Client: The target is a SnoaL-like domain-containing protein from Penicillium, with this sequence: MADAAMAAYDRTMALPAVLTPALDTREAIADALHRFMLGMDTNDAELFDSAFTEDVKWDLFGRQMNSLKEVHTECFDKTIIHLDTTHYVTSVRINVAESGTEASLSCLYNAKHYRLGTGIDPKAPWFWTGGTYYLDIVKVESEGLWKIKFYKMRKMWIEGDFEVMGHGPKKD

The starting nanobody, numbered sequentially along its chain, is: DVQLQASGGGSVQAGGSLRLSCVASQNVSSFVLVGWYRQVPGSQRERVALILYDLIELAGSVEGRFTISRDNAKNSIYLQMNNLKPEDSAVYYCRAYSGESYWGQGTQVTVSS

Backbone model:
Amino acid sequence: MADAAMAAYDRTMALPAVLTPALDTREAIADALHRFMLGMDTNDAELFDSAFTEDVKWDLFGRQMNSLKEVHTECFDKTIIHLDTTHYVTSVRINVAESGTEASLSCLYNAKHYRLGTGIDPKAPWFWTGGTYYLDIVKVESEGLWKIKFYKMRKMWIEGDFEVMGHGPKKD
Amino acid sequence: DVQLQASGGGSVQAGGSLRLSCVASQNVSSFVLVGWYRQVPGSQRERVALILYDLIELAGSVEGRFTISRDNAKNSIYLQMNNLKPEDSAVYYCRAYSGESYWGQGTQVTVSS
Repeated sequence: MADAAMAAYDRTMALPAVLTPALDTREAIADALHRFMLGMDTNDAELFDSAFTEDVKWDLFGRQMNSLKEVHTECFDKTIIHLDTTHYVTSVRINVAESGTEASLSCLYNAKHYRLGTGIDPKAPWFWTGGTYYLDIVKVESEGLWKIKFYKMRKMWIEGDFEVMGHGPKKD
Repeated sequence: DVQLQASGGGSVQAGGSLRLSCVASQNVSSFVLVGWYRQVPGSQRERVALILYDLIELAGSVEGRFTISRDNAKNSIYLQMNNLKPEDSAVYYCRAYSGESYWGQGTQVTVSS
């Protein structure tokens, strides 16, 4: 990420992964999803990573990643940080297992994407998609957080320009 | 560093078929976006067919005639061009994106009436 783009974020205003006072169980489970979304949309690597177990599995249209390291390298570093995005999640439903330490979450999402630095230009190309997320989430007692161990996305619709998703830093 | 080698161009009469290939020097399975573009002299390079993850987008002018595919085992991206028309004549470039864009050197397609 270029220094100018990094200067657009004031990290002193970001909220930490562990919120105070402690969240109720269902709020804490939902917060794993919120850390995921805000980590992406604010280009906050620490917050993004806090949402996942080290051995998280992602299922994106049959493209599978099987660790946080792989997810961070292949998605966060290569794609997410090159975009201006907002991800909106709604219709959140949470089921907590009898153990009290495991949960499942489903929701609707939609996400609008622009090339980094162009999101305020009303003529800039965009890519927009919506669908459903499914998450398996576990309580990580040593960190005081619930974390996503499995994430599956099902796209229901897409609009816009595929080129937006393949835009890295401009050269020439 | 990823290098792409495009091939399969040539001359063909209208109505004919060609298959373009693009071989990557590294695994194609990690690319977020792959595709084919084309350019005639004096014009901007235009997209022809893209794969974004497993979603396919075709330019309207080639829908029903062209198909794009990826073969991860062969590190290759293909463009099958059927029912070719003179307006399809161009240099065709393959592209792969994974954090950066990589381009093939181009392969000429010439369609005669």

Consultant: All structures and binding effects here are computed, not measured in a laboratory.

Client: The first round changes the nanobody's leucine 50 to valine, leucine 52 to proline and tyrosine 97 to arginine. What happens?

Consultant: Together they are predicted to weaken binding greatly. In the starting design, both CDR2 leucines rest against the target's Phe162, while Tyr97 in CDR3 lies along its loop from Gly166 to Gly168. The variant has no reliable placement, so no single mutation can be blamed.

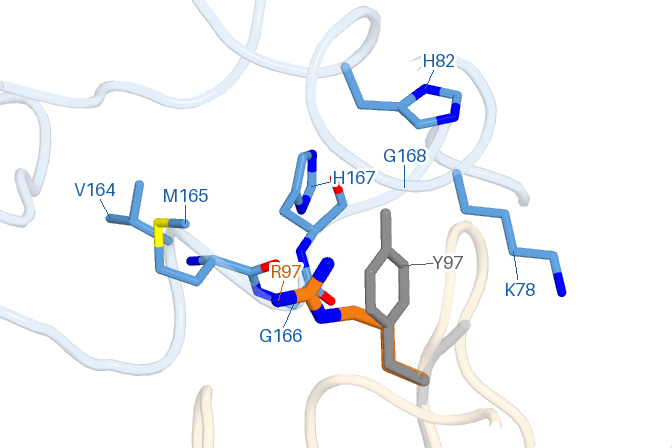
Tyrosine 97 to arginine, overlaid on the earlier pose near target Gly166 to Gly168, with the old side chain gray, the new orange and target residues blue. Throughout, dashed lines are the polar contacts of just the one model drawn; some don't hold up in repeat predictions, and the text doesn't count them.

Client: What about leucine 52 to lysine with isoleucine 56 to valine?

Consultant: Predicted binding is again far weaker. Leu52 normally meets the target's Phe127, Phe162 and Met165, whereas Ile56 only grazes Phe162. A charge in that oily patch is a plausible cause, though the model finds no convincing pose to examine.

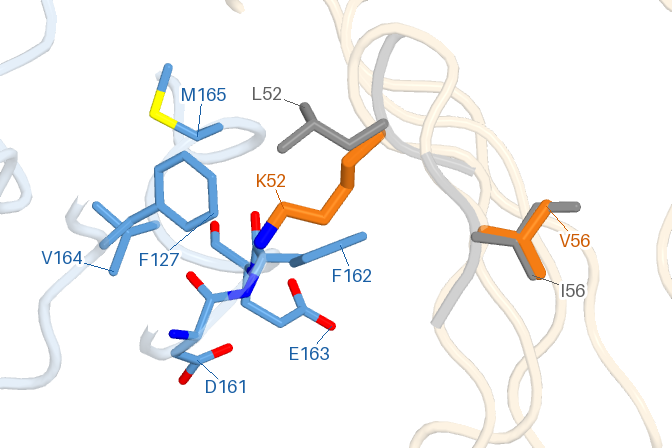
Leucine 52 to lysine and isoleucine 56 to valine, overlaid on the earlier pose near target Phe127, Phe162 and Met165.

Client: And serine 30 to glycine, leucine 33 to valine and arginine 95 to leucine?

Consultant: This set is predicted to weaken binding sharply. The two CDR1 residues make only glancing contact, but Arg95 forms a salt bridge with the target's Glu163 and a hydrogen bond to its Gly166 backbone. Leucine's side chain can do neither, which may explain why no dependable pose emerges.

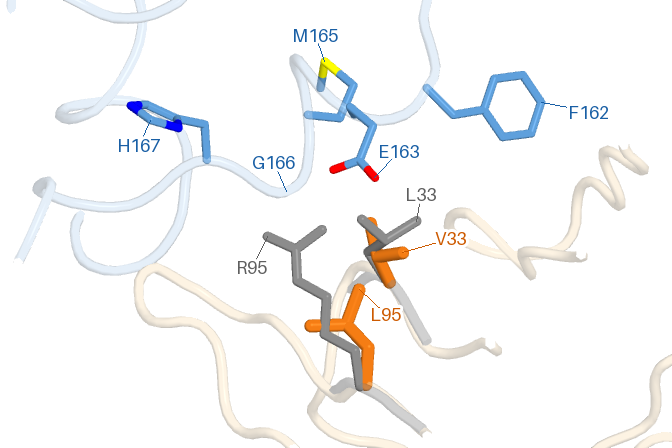
Arginine 95 to leucine and leucine 33 to valine, overlaid on the earlier pose near target Glu163 and Gly166.

Client: How do glutamate 57 to glutamine and serine 98 to aspartate fare?

Consultant: They are predicted to strengthen binding, making this variant the current lead. Gln57 keeps glutamate's contact with the target's Phe162 and adds hydrogen bonds to the backbone of Gly160 and Phe162. Its amide can donate such bonds, unlike a carboxylate. Asp98 settles against the target's Lys78, which serine only brushed, and the nanobody's Val32 gains contact with Lys78 and Thr79.

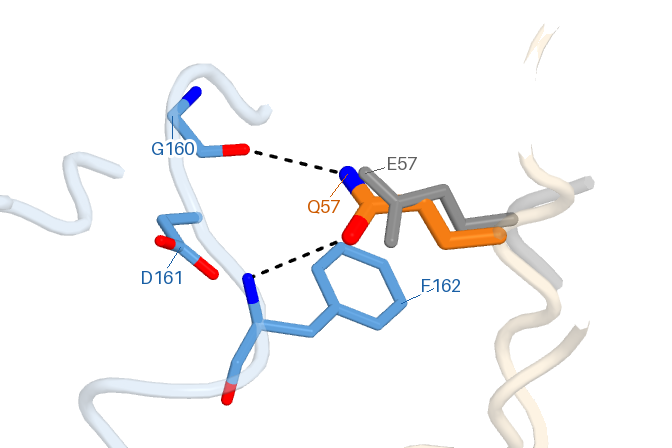
Glutamate 57 to glutamine beside target Gly160, Asp161 and Phe162.

Client: What does leucine 55 to methionine do?

Consultant: It is predicted to strengthen binding and joins the current lead. Both side chains touch the target's Phe61, Lys155, Ile158 and Phe162, but flexible methionine may fit that largely hydrophobic site better. Nearby, the nanobody's Tyr53 and Asp54 gain contact with Phe61, and Asp54 forms a salt bridge with Lys155.

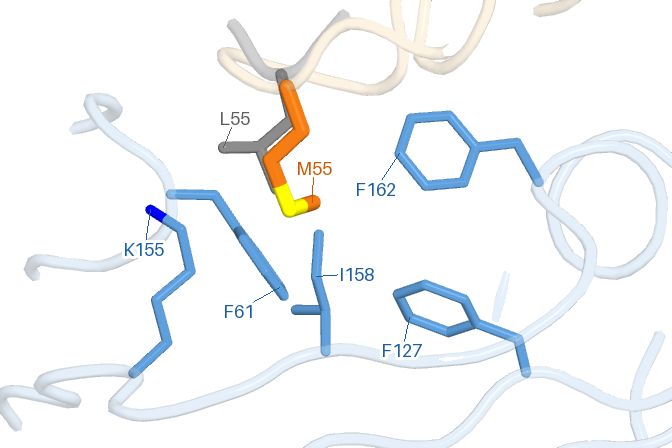
Leucine 55 to methionine among target Phe61, Phe127, Lys155, Ile158 and Phe162.

Client: Suppose we change isoleucine 56 to tyrosine, serine 101 to glutamate and tyrosine 102 to glutamate?

Consultant: Binding is predicted to strengthen, so all three carry forward. The contacts don't readily explain it. Tyr56 still only skims the target's Phe162, Glu101 lightly touches Pro169 and Lys171, and position 102 loses its contact with Lys171. The added negative charges might suit that lysine. Meanwhile, the salt bridge to the target's Glu163 passes from the nanobody's Arg95 to its Arg47, and Gln57 loses its hydrogen bond to Phe162.

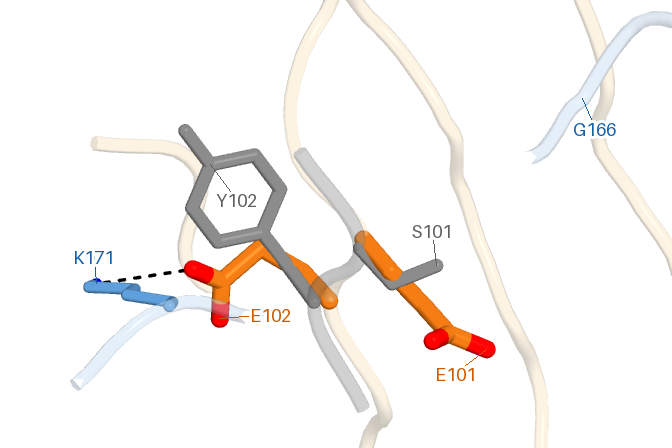
Serine 101 to glutamate and tyrosine 102 to glutamate, with target Gly166 and Lys171.

Client: What comes of aspartate 54 to serine, tyrosine 56 to tryptophan and tyrosine 97 to tryptophan?

Consultant: The combination is predicted to weaken binding considerably. Trp97 keeps tyrosine's contacts and also reaches the target's His82, while Trp56 stays peripheral. Ser54, however, loses the salt bridge to Lys155 and most of its contact with Phe61, which the nanobody's Tyr53 also releases. Those CDR2 losses may outweigh the added contact, but the mutations aren't separated here.

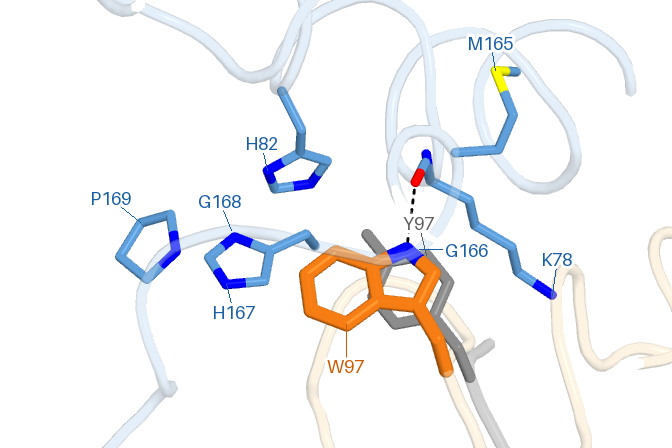
Tyrosine 97 to tryptophan near target Lys78, His82 and Gly166 to Pro169.

Client: And returning methionine 55 to leucine?

Consultant: Reverting is predicted to weaken binding. In the current lead, Met55 reaches the target's Phe61 and Phe127. Leucine loses both, and neighboring Tyr53 also leaves Phe61. This supports the idea that a longer, unbranched chain suits the site.

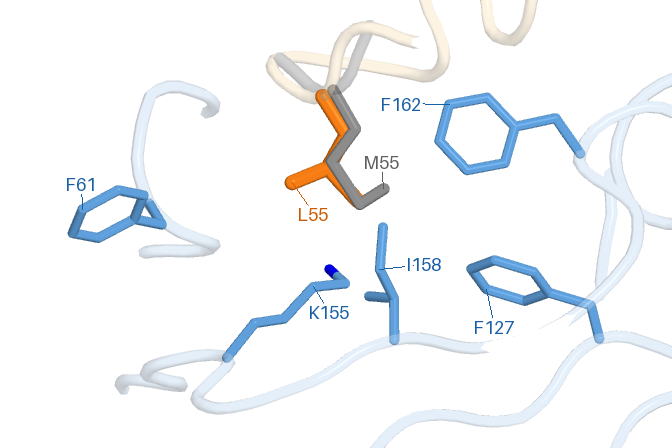
Methionine 55 to leucine among target Phe61, Phe127, Lys155, Ile158 and Phe162.

Client: How about leucine 58 to tyrosine?

Consultant: Predicted binding is about the same, and the current lead stands. Neither side chain at this CDR2 position touches the target consistently.

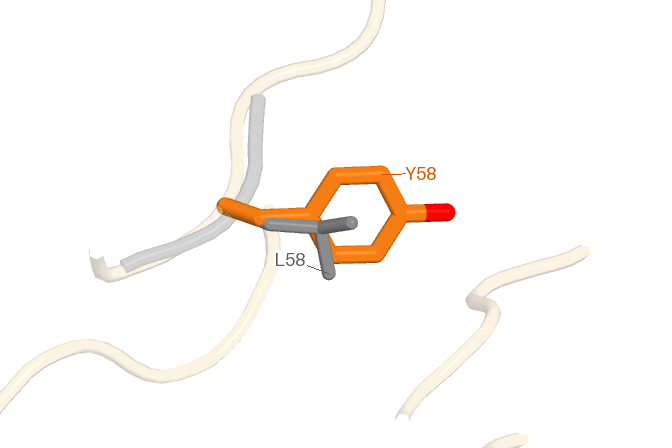
Leucine 58 to tyrosine, with no target residue close enough to draw.

Client: What follows from tyrosine 97 to serine?

Consultant: That mutation is predicted to weaken binding. Tyr97 spans the target's Gly166, His167 and Gly168 and hydrogen-bonds to the Lys78 backbone. Serine reaches only Gly166, albeit with a hydrogen bond, and the adjacent Asp98 loses its salt bridge to Lys78. Glycines leave the backbone exposed, so a flat ring probably covers this loop better.

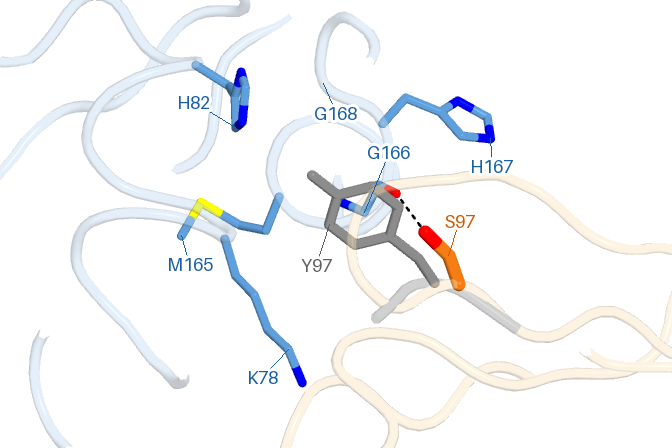
Tyrosine 97 to serine near target Lys78 and Gly166 to Gly168.

Client: What if we revert aspartate 98 to serine?

Consultant: Binding is predicted to hold roughly steady, so Asp98 stays. Aspartate pairs with the target's Lys78 but also sits near its negatively charged Glu74. Serine hydrogen-bonds to Lys78 without that repulsion, perhaps an even trade. This suggests Gln57 contributed more when the two mutations arrived together.

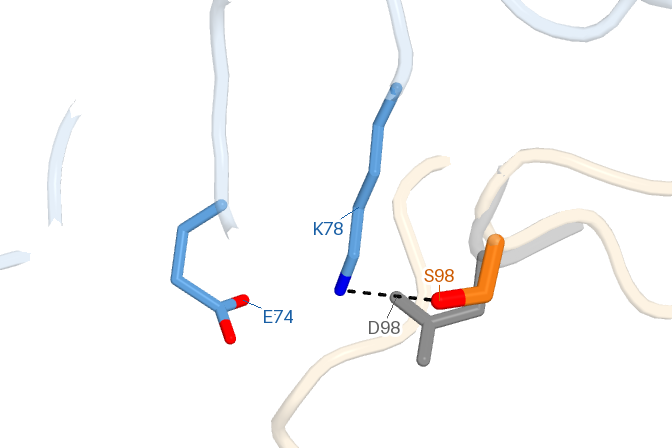
Aspartate 98 to serine beside target Glu74 and Lys78.

Client: And glutamate 101 to tyrosine?

Consultant: Weaker binding is predicted, although the ring rests on the target's Gly168 and Pro169, where glutamate made little contact. Losing a negative charge near Lys171 may matter, and the nanobody's Asp98 no longer packs against Lys78, but the contacts leave the cause uncertain.

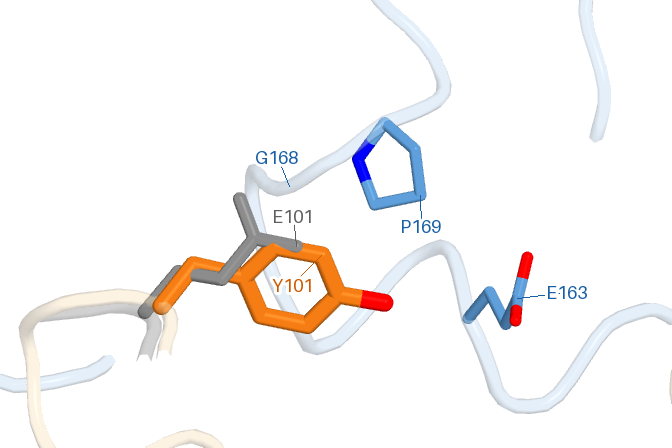
Glutamate 101 to tyrosine near target Glu163, Gly168 and Pro169.

Client: What is the effect of leucine 52 to valine with aspartate 54 to asparagine?

Consultant: The pair is predicted to weaken binding severely. Shorter Val52 keeps the target's Phe162 and Met165 but misses Phe127. Neutral Asn54 gives up the Lys155 salt bridge and instead hydrogen-bonds to the Phe61 backbone. The nanobody's Leu50 also leaves Phe162, and Met55 leaves Phe61. The hydrophobic core seems to loosen despite new polar contacts, and either mutation could be responsible.

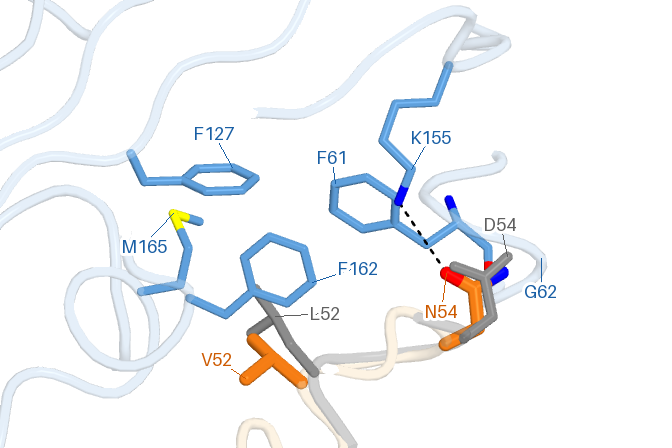
Leucine 52 to valine and aspartate 54 to asparagine near target Phe61, Phe127, Lys155 and Phe162.

Client: How does arginine 95 to leucine do alone?

Consultant: By itself, it is predicted to weaken binding. The hydrogen bond to the target's Gly166 backbone disappears, leucine just brushes His167, and the nanobody's Leu33 loses contact with Glu163. Arginine thus appears useful even without its original salt bridge.

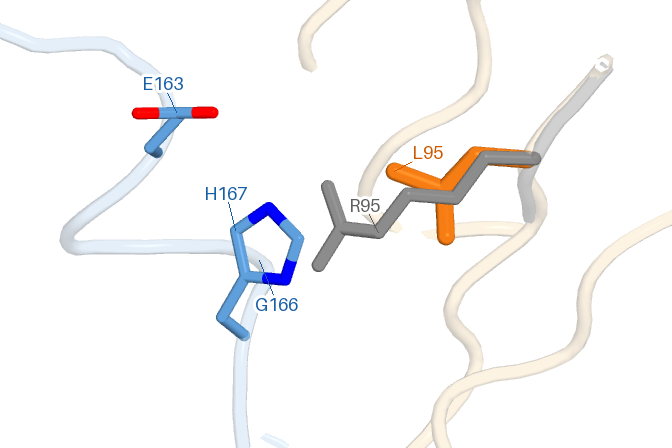
Arginine 95 to leucine near target Glu163, Gly166 and His167.

Client: What about serine 29 to alanine?

Consultant: Little change in binding is predicted, and the current lead remains. Either residue at this CDR1 position only grazes the target's Arg63, so the hydroxyl seems dispensable.

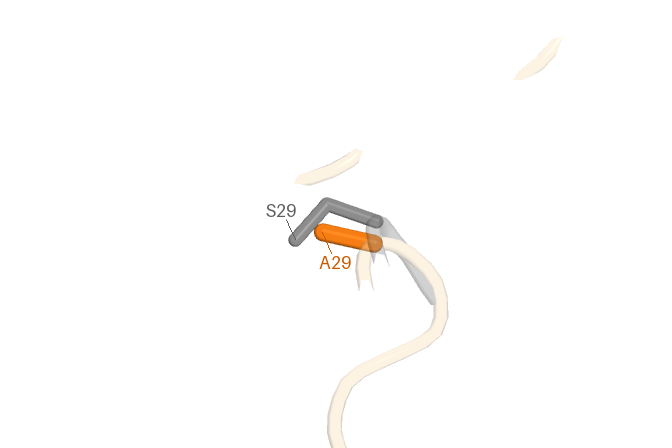
Serine 29 to alanine, with no target residue near enough to show.

Client: And serine 29 to lysine with valine 34 to methionine?

Consultant: Predicted binding is essentially unchanged, so neither is kept. Lys29 hydrogen-bonds to the target's Arg63 through its own backbone, which needs no particular side chain. Position 34 makes no lasting target contact before or after.

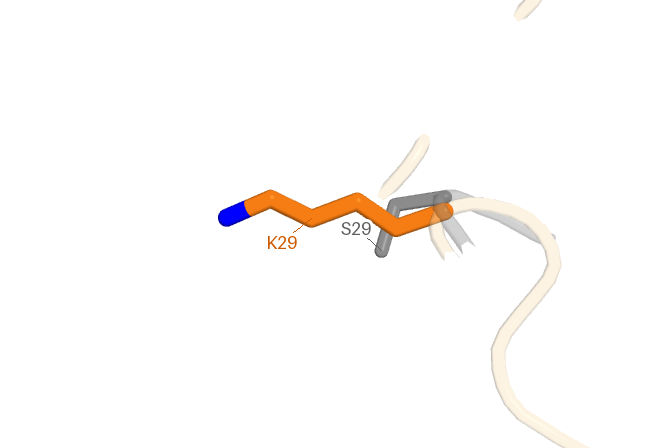
Serine 29 to lysine, with no target residue within drawing distance.

Client: Which design comes out best overall?

Consultant: The one carrying Met55, Tyr56, Gln57, Asp98, Glu101 and Glu102. It is predicted to bind far more strongly than the start, with moderate confidence in the modelled interface. Its sequence is: DVQLQASGGGSVQAGGSLRLSCVASQNVSSFVLVGWYRQVPGSQRERVALILYDMYQLAGSVEGRFTISRDNAKNSIYLQMNNLKPEDSAVYYCRAYDGEEEWGQGTQVTVSS

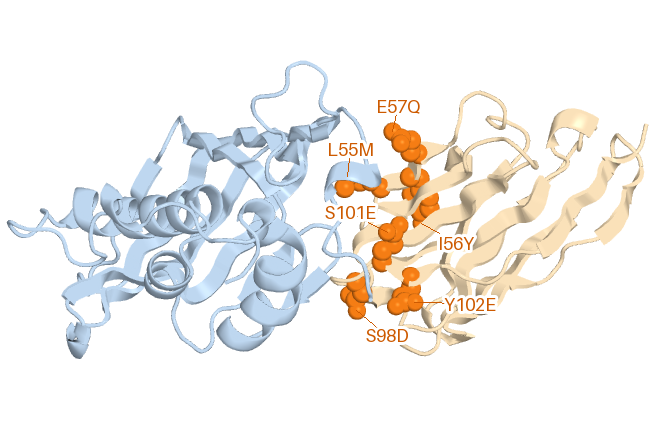
The final complex, with the target pale blue, the nanobody pale orange and side chains that differ from the start as orange spheres.

Client: So what does this target want from a binder?

Consultant: The predictions favor hydrophobic CDR2 side chains against the target's Phe61, Phe127, Ile158, Phe162 and Met165: leucines at 50 and 52, tyrosine at 53 and especially methionine at 55. Around them, the favored design pairs Asp54 with the target's Lys155, lays Gln57 against Phe162, and meets the acidic Asp161 and Glu163 with framework Arg47, helped at Glu163 by Tyr37. In CDR3, the predictions favor arginine at 95 and a broad ring such as tyrosine at 97 for the target's Gly166 to Gly168 loop, and glutamate over tyrosine at 101.

Nanobody positions 29, 34, 58 and 98 tolerate the substitutions tried. The predictions argue against leucine at 95 and serine at 97. They also discourage shortening or charging Leu52 and removing Asp54's charge, though those mutations appear only in combinations.